The target is nuclease YbcO, possibly a single domain of it: MRQSKLTKAARGRECQVRIPGVCSGNPETTVLAHYRMAGTCGTGSKPHDLQGAWACSGCHDACDGRSKAVDRATARQYHAEGVMRTQALLISEGLVAA

The starting binder is a nanobody, numbered sequentially along its chain: QVQLVETGGGLVQAGGSLRLSCAASGNISSFNWMGWYRQAPGKQRELVAAIQKYGYTLYADSVQGRFTISRDNAKNAVYLQMNSLTPEDTAVYFCNAMRISSGGSYEFYDYWGQGTQVTVSS

Here is the predicted structure of the unmutated complex.
């Protein structure tokens, strides 16, 4: 599967999800973690890459529900705020046009 | 200094609707995101909905499909239409605006309104 421009842009970047006690802060593990909302993608489709946050491995696991260190609702809120910060960075860096 | 002023809060019966408005003293296009958080007594403040300056929207799971955020650049305002309200939506609702710094550090700055009370009676 081809890696998108936005997926590649996550490499080496600072985590924007930043869940306390979960976030490693290790930029080498950062990926684009897609934020899923009801009604934002079709069956069998990924969310748009703009609906994603730069997340270190610890935060990514929490966003996907694989961590016992944080409840699901809290992880969802940090993930959404991570999307907000990631989009602001992408626009400021000129990687995404209006 | 940025000022955000919320209006539209009040008392409403369950199943009812309210529309919140947030007027900004500065040009809202200068913010990367504007949105709404809420805080019920004894709970942490939580994100409700946000809208990016180019129209992209995010919603909390608990309000998805019932609430709609929108912006009006001509009126320099952001709105939250709240439908199908339940007593669990009772909270103080805060307008929020977020801006990334233009400097090399890319710091994030948040601005908050004073809040408006929404009370949903059963």
């Amino acid at each position: 599967m081809r890696q998108s421009k936005l997926t590649k842009a996550a490499r080496g970047r600072e985590c924007q999800v930043r869940i306390p006690g979960v976030c490693s802060g290790n930029p080498e593990t950062t990926v684009l973690a897609h934020y899923r909302m009801a009604g934002t993608c079709g069956t069998g489709s990924k969310p748009h890459d703009l609906q994603g946050a730069w997340a270190c491995s610890g935060c990514h696991d929490a966003c996907d529900g694989r961590s016992k260190a944080v409840d699901r609702a809290t992880a969802r809120q940090y993930h959404a705020e991570g999307v907000m910060r990631t989009q602001a960075l992408l626009i400021s860096e000129g990687l995404v046009a209006a | 200094q940025v000022q955000l002023v919320e209006t539209g809060g009040g008392l409403v019966q369950a199943g009812g609707s309210l529309r919140l408005s947030c007027a900004a003293s500065g040009n809202i296009s200068s913010f990367n995101w504007m949105g709404w958080y809420r805080q019920a007594p004894g709970k942490q403040r939580e994100l409700v909905a946000a809208i990016q300056k180019y129209g992209y929207t995010l919603y909390a799971d608990s309000v998805q499909g019932r609430f709609t955020i929108s912006r009006d650049n001509a009126k320099n305002a952001v709105y939250l239409q709240m439908n199908s309200l339940t007593p669990e939506d009772t909270a103080v609702y805060f307008c929020n605006a977020m801006r990334i710094s233009s400097g090399g550090s890319y710091e994030f700055y948040d601005y908050w309104g004073q809040g408006t009370q929404v009370t949903v009676s059963s």

Every structure and every effect on binding described here comes from computation rather than experiment.

## Round 1: positions 33, 52 and 108

Tyrosine in place of Trp33, with arginine in place of both Gln52 and Phe108, is predicted to impair binding severely. The variant has no reliable placement on the target. In the parent sequence, Trp33 of CDR1 hydrogen-bonds to the backbone of target Met84 and lies against Met84 and Gln87. Gln52 of CDR2 hydrogen-bonds to target Gln87, and Phe108 of CDR3 rests on target Arg85 and Leu89. Arg108 might repel target Arg85, but the three effects cannot be separated.

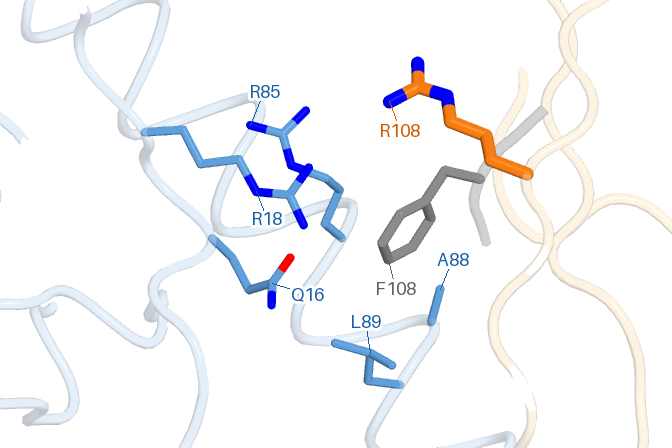
Arginine in place of Phe108 is overlaid on the parent pose near target Arg85 and Leu89, with the old side chain gray, the new one orange and target residues blue. In every panel, a dashed line is a polar contact in that particular model; the text goes by what most predictions agree on, which may be fewer bonds.

## Round 2: positions 33, 54 and 98

A large predicted loss of binding follows from aspartate in place of Trp33, glutamate in place of Tyr54 and leucine in place of Met98. No dependable pose emerges. In the parent sequence, Tyr54 of CDR2 covers target Ile91 and Ala98, while Met98 of CDR3 meets target Met84 and Arg85. Burying carboxylates where aromatic rings met nonpolar surface is a plausible cost.

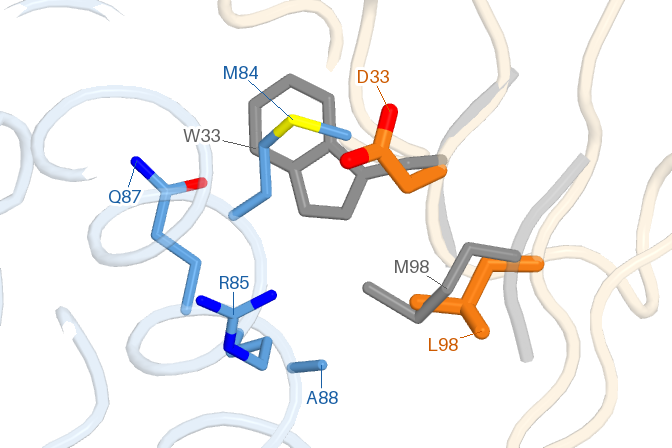
Aspartate in place of Trp33 and leucine in place of Met98 are overlaid on the parent pose near target Met84, Arg85 and Gln87.

## Round 3: positions 54, 56 and 100

Leucine in place of Tyr54, phenylalanine in place of Tyr56 and proline in place of Ile100 are together predicted to improve binding. Leu54 keeps the contacts with target Ile91 and Ala98. Phe56, also in CDR2, stays against target Gln51 and Gln87 but gives up Leu50 and the hydrogen bonds to Gln51. Pro100 in CDR3 retains target Ala88 and releases Leu89 and Ser92.

The gains appear elsewhere: binder Met98 reaches target Ala88, and binder Tyr106 trades target Glu93 for Glu14 and a backbone hydrogen bond to Arg18. Proline may reshape CDR3 favorably, though no substitution can be credited alone. All three enter the parent sequence.

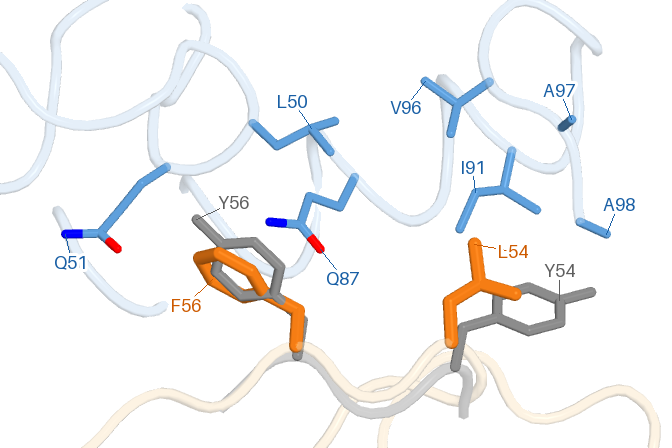
Phenylalanine in place of Tyr56 and leucine in place of Tyr54 are shown with target Gln51, Gln87, Ile91 and Ala98.

## Round 4: positions 33, 56 and 108

With tyrosine in place of both Trp33 and Phe56, and arginine in place of Phe108, binding is predicted to suffer greatly. The model cannot seat this variant with confidence. Tyr56 is compatible with a pose in the starting design, so suspicion falls more on the two substitutions shared with round 1. Tyrosine lacks the indole NH that can donate to the backbone of target Met84.

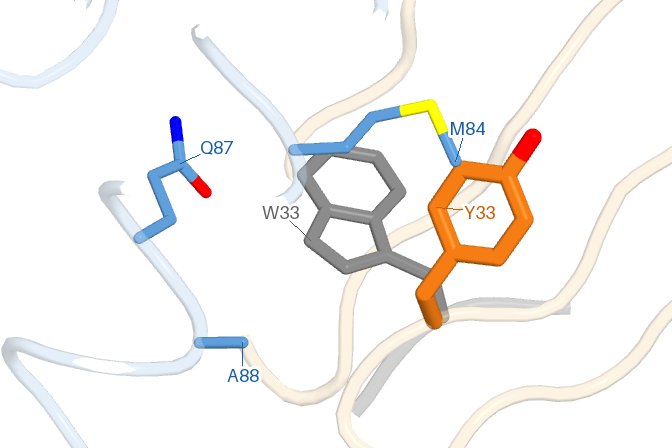
Tyrosine in place of Trp33 is overlaid on the parent pose beside target Met84, Gln87 and Ala88.

## Round 5: positions 56, 100 and 108

Threonine in place of Phe56, methionine in place of Pro100 and asparagine in place of Phe108 are predicted to impair binding sharply. The pose is uncertain even though Trp33 remains. Small polar groups replace the rings that covered target Gln51, Gln87, Arg85 and Leu89, probably burying less surface, and CDR3 loses the constraint of proline.

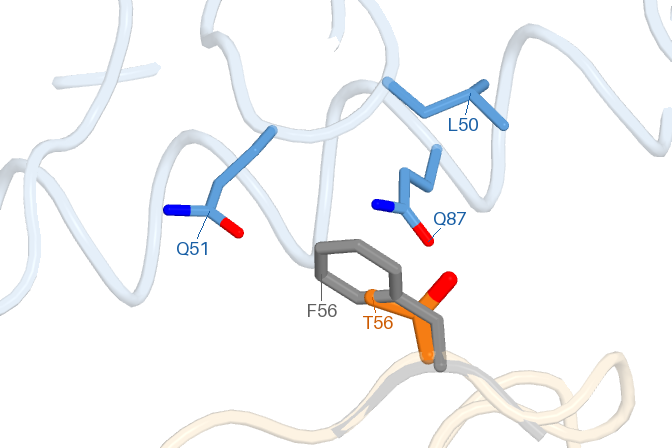
Threonine in place of Phe56 is overlaid on the parent pose near target Leu50, Gln51 and Gln87.

## Round 6: position 108

On its own, leucine in place of Phe108 is predicted to impair binding. Leu108 still touches target Arg85 and Leu89 and adds Ala88, and binder Arg45 gains a backbone hydrogen bond to target Gln77. However, binder Leu54, Pro100 and Tyr106 lose target Ile91, Ala88 and Glu14, respectively. The flat ring may therefore help position the rest of the interface.

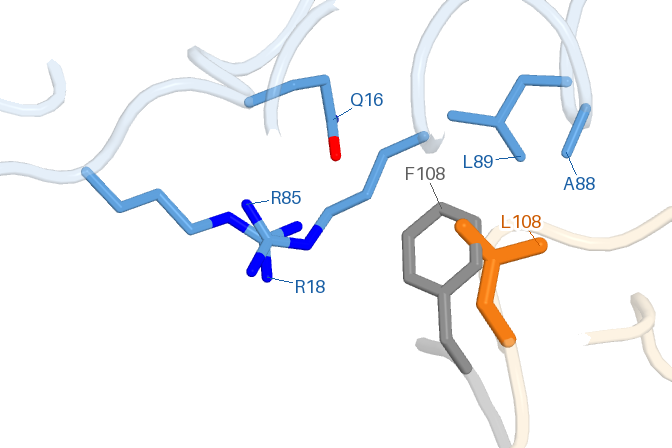
Leucine in place of Phe108 is shown with target Arg85, Ala88 and Leu89.

## Round 7: positions 33, 56 and 108

The combination of isoleucine in place of Trp33, glutamine in place of Phe56 and glutamate in place of Phe108 is predicted to impair binding heavily. No trustworthy complex results. Glu108 could in principle pair with target Arg85, but any such benefit seems outweighed by removing three aromatic side chains.

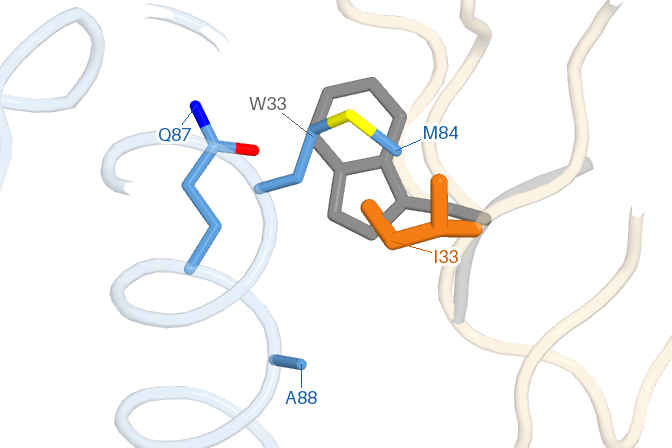
Isoleucine in place of Trp33 is overlaid on the parent pose near target Met84, Gln87 and Ala88.

## Round 8: position 52

Serine in place of Gln52 is predicted to improve binding. The shorter side chain keeps the hydrogen bond to target Gln87 and leaves Ile91, which binder Lys53 now contacts. Binder Leu54 gains target Gln87, while Phe56 exchanges it for target His48. Serine apparently supplies the same polar link while giving CDR2 room to settle. It joins the parent sequence.

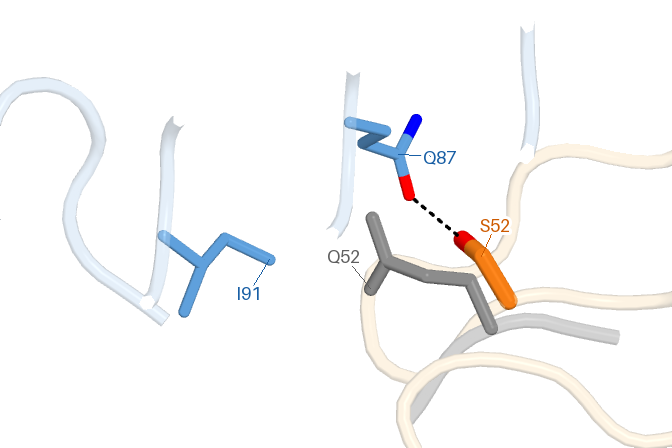
Serine in place of Gln52 is shown with target Gln87 and Ile91.

## Round 9: positions 33, 52 and 106

Isoleucine in place of Trp33, threonine in place of Ser52 and tryptophan in place of Tyr106 are jointly predicted to impair binding. Ile33 touches target Met84 and Arg85 but has no side-chain donor for the backbone. Thr52 preserves the bond to target Gln87. Trp106 keeps target Glu14 and Arg18 but loses Leu89 and a hydrogen bond to Arg13.

The pose also shifts, breaking the framework hydrogen bonds from binder Tyr37 to target Glu81 and from the Leu47 backbone to target Gln77. Changes in the loops can thus undo contacts elsewhere.

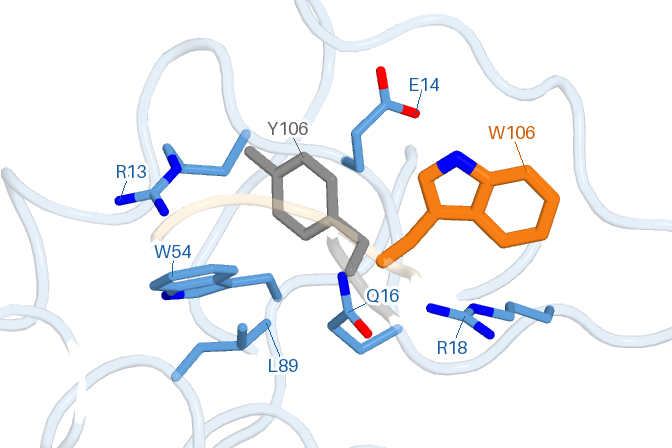
Tryptophan in place of Tyr106 is shown with target Arg13, Glu14, Arg18 and Leu89.

## Round 10: positions 53, 54 and 106

Predicted binding is impaired by valine in place of Lys53, tyrosine in place of Leu54 and arginine in place of Tyr106. Val53 only grazes target Ile91. Tyr54 leaves target Gln87 and extends along Val96, Ala97 and Ala98, hydrogen-bonding to the Ala98 backbone. Arg106 forms a salt bridge with target Glu14 but gives up tyrosine's other contacts. The new polar interactions evidently do not guarantee a net gain.

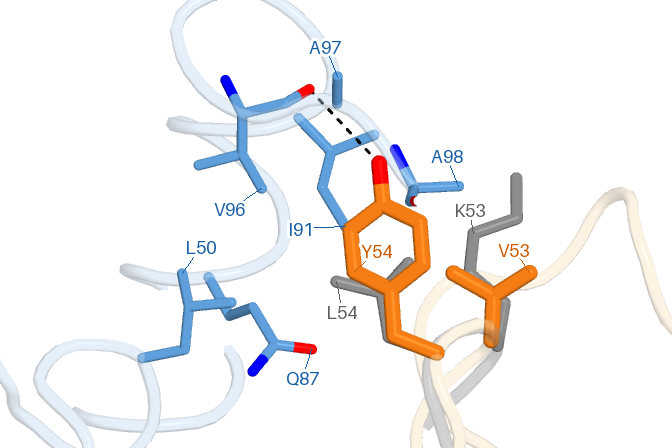
Tyrosine in place of Leu54 and valine in place of Lys53 are shown with target Gln87, Ile91, Val96 and Ala98.

## Round 11: positions 52, 59 and 108

Leucine in place of Ser52, glutamate in place of Tyr59 and valine in place of Phe108 are predicted to impair binding. Leu52 lies against target Met84 and Gln87 without serine's hydrogen bond. Glu59 in CDR2 keeps the backbone bond to target Tyr35 and adds contact with Met37. Val108 seems too short to reach the target consistently. Binder Trp33 also loses its bond to target Met84, perhaps through crowding by Leu52.

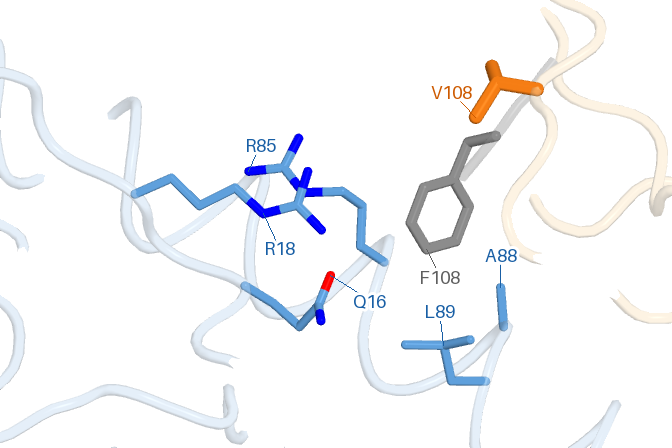
Valine in place of Phe108 is shown with target Arg85, Ala88 and Leu89.

## Round 12: positions 54, 59 and 108

Phenylalanine in place of Leu54, proline in place of Tyr59 and tyrosine in place of Phe108 likewise are predicted to impair binding. Phe54 gains target Leu50 and Val96 but loses Ala98, Pro59 stays next to target Tyr35, and Tyr108 exchanges target Leu89 for Ala88. Binder Asn32 takes over the hydrogen bonds that Trp33 and Ser52 made to target Met84 and Gln87, a rearrangement that may fit less well.

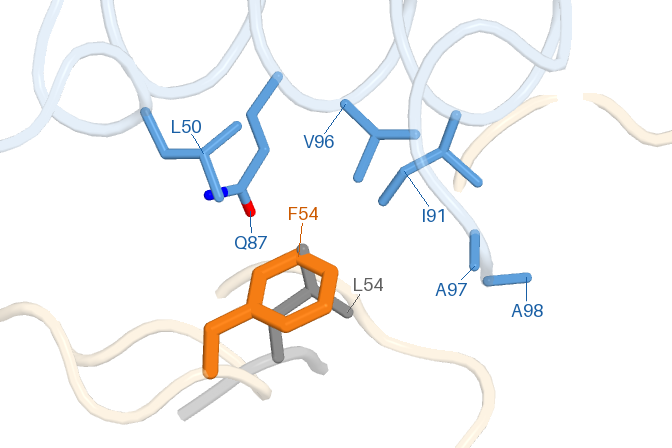
Phenylalanine in place of Leu54 is shown with target Leu50, Gln87, Ile91 and Val96.

## Round 13: position 54

Tyrosine in place of Leu54, now alone, is predicted to impair binding severely. No reliable pose remains. Leucine appears to suit target Gln87, Ile91 and Ala98 better in this parent sequence. Yet Tyr54 is accommodated in the starting design and in round 10, so its effect seems to depend on the other residues, in a way the contacts do not explain.

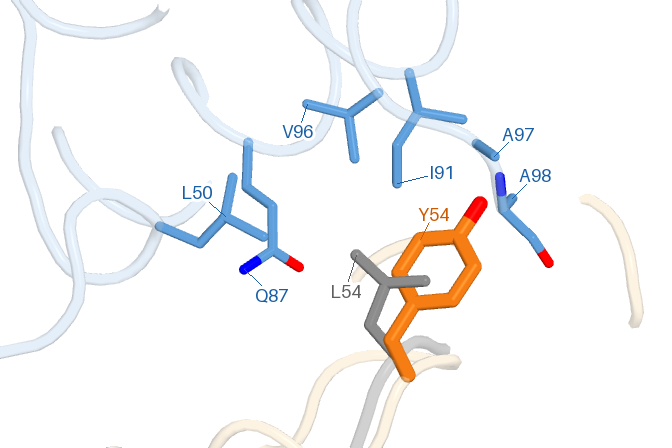
Tyrosine in place of Leu54 is overlaid on the parent pose near target Gln87, Ile91 and Ala98.

## Round 14: position 59

Phenylalanine in place of Tyr59 leaves predicted binding essentially unchanged. The hydrogen bond to target Tyr35 comes from the binder's backbone and survives, while the ring adds contact with target Met37. The hydroxyl appears dispensable, but with no clear gain the parent sequence keeps Tyr59.

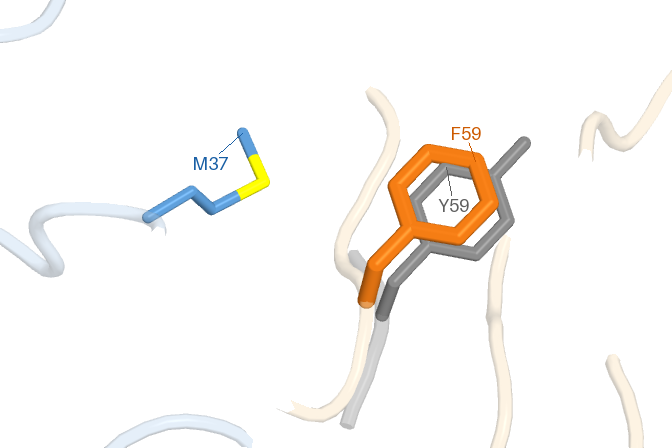
Phenylalanine in place of Tyr59 is shown beside target Met37.

## Round 15: position 33

By itself, serine in place of Trp33 is predicted to impair binding greatly. Ser33 still touches target Met84 but loses the backbone hydrogen bond and the contact with Gln87. Binder Lys53, Asp61 and Met98 also lose target Ile91, Ala38 and Ala88, respectively. This suggests that the indole anchors the wider interface, consistent with every other replacement of Trp33.

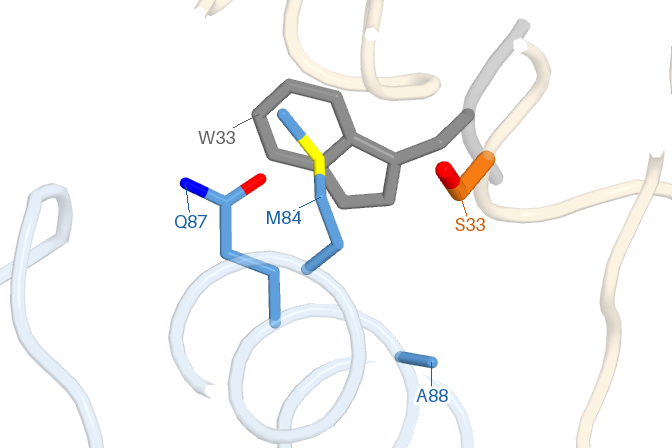
Serine in place of Trp33 is shown with target Met84, Gln87 and Ala88.

## Round 16: position 106

Arginine in place of Tyr106 has little predicted effect on binding and is not retained. Tyrosine hydrogen-bonds to target Arg13 and, through its backbone, to Arg18, while touching Glu14 and Leu89. Arginine instead forms a salt bridge with Glu14 but approaches the like charge of Arg13, so gains and losses probably cancel. The decline in round 10 therefore more likely comes from its CDR2 substitutions.

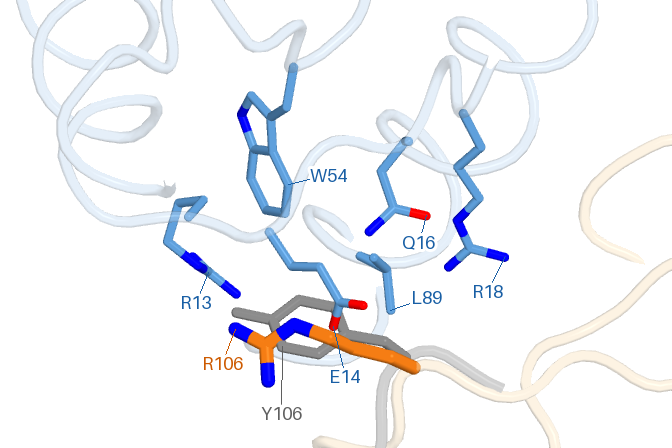
Arginine in place of Tyr106 is shown with target Arg13, Glu14, Arg18 and Leu89.

## Round 17: positions 33, 56 and 105

Tyrosine in place of both Trp33 and Phe56, together with glycine in place of Ser105, is predicted to impair binding drastically. The binder's position cannot be established. In the parent sequence, Ser105 of CDR3 makes no lasting target contact, and Phe56 lies against target His48, Leu50 and Gln51. Loss of Trp33 is the likeliest cause, though the added hydroxyl at 56 or a looser CDR3 could contribute.

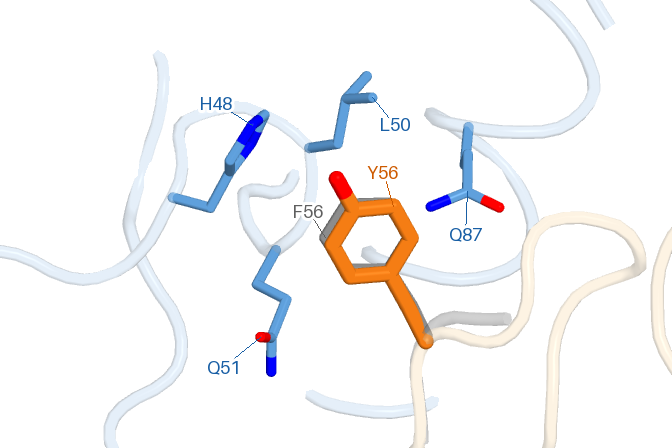
Tyrosine in place of Phe56 is overlaid on the parent pose near target His48, Leu50 and Gln51.

## The resulting design

The best design is the parent sequence from round 8: QVQLVETGGGLVQAGGSLRLSCAASGNISSFNWMGWYRQAPGKQRELVAAISKLGFTLYADSVQGRFTISRDNAKNAVYLQMNSLTPEDTAVYFCNAMRPSSGGSYEFYDYWGQGTQVTVSS

It carries serine in place of Gln52, leucine in place of Tyr54, phenylalanine in place of Tyr56 and proline in place of Ile100. Its interface is modelled with confidence, and it is predicted to bind far better than the starting design.

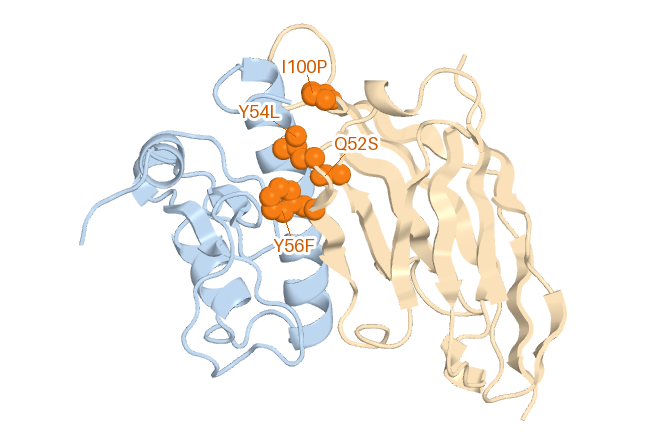
The final complex is shown with the target pale blue, the binder pale orange and the side chains that differ from the start as orange spheres.

## What this target wants

The predictions favor a binder that covers the target helix running through Met84, Gln87, Ala88 and Ile91. Binder position 33 needs the breadth and hydrogen-bond donor of tryptophan, and position 108 does best with phenylalanine against target Arg85 and Leu89. Between these target contacts, binder Met98 and Pro100 meet Ala88.

In CDR2, the predictions favor a small hydrogen-bonding side chain at 52 facing target Gln87, and leucine at 54 against target Ile91. Phe56 and Pro100 belong to the favored combination, although neither is tested alone. Binder positions 59 and 106 tolerate phenylalanine and arginine, respectively. The framework adds polar links from Tyr37, the Leu47 backbone and Asp61 to target Glu81, Gln77 and Arg76.

The predictions argue against replacing Trp33, putting smaller or charged side chains at 108, or enlarging residues 52 and 54. They also give little reason to pursue an extra contact that disturbs those already in place.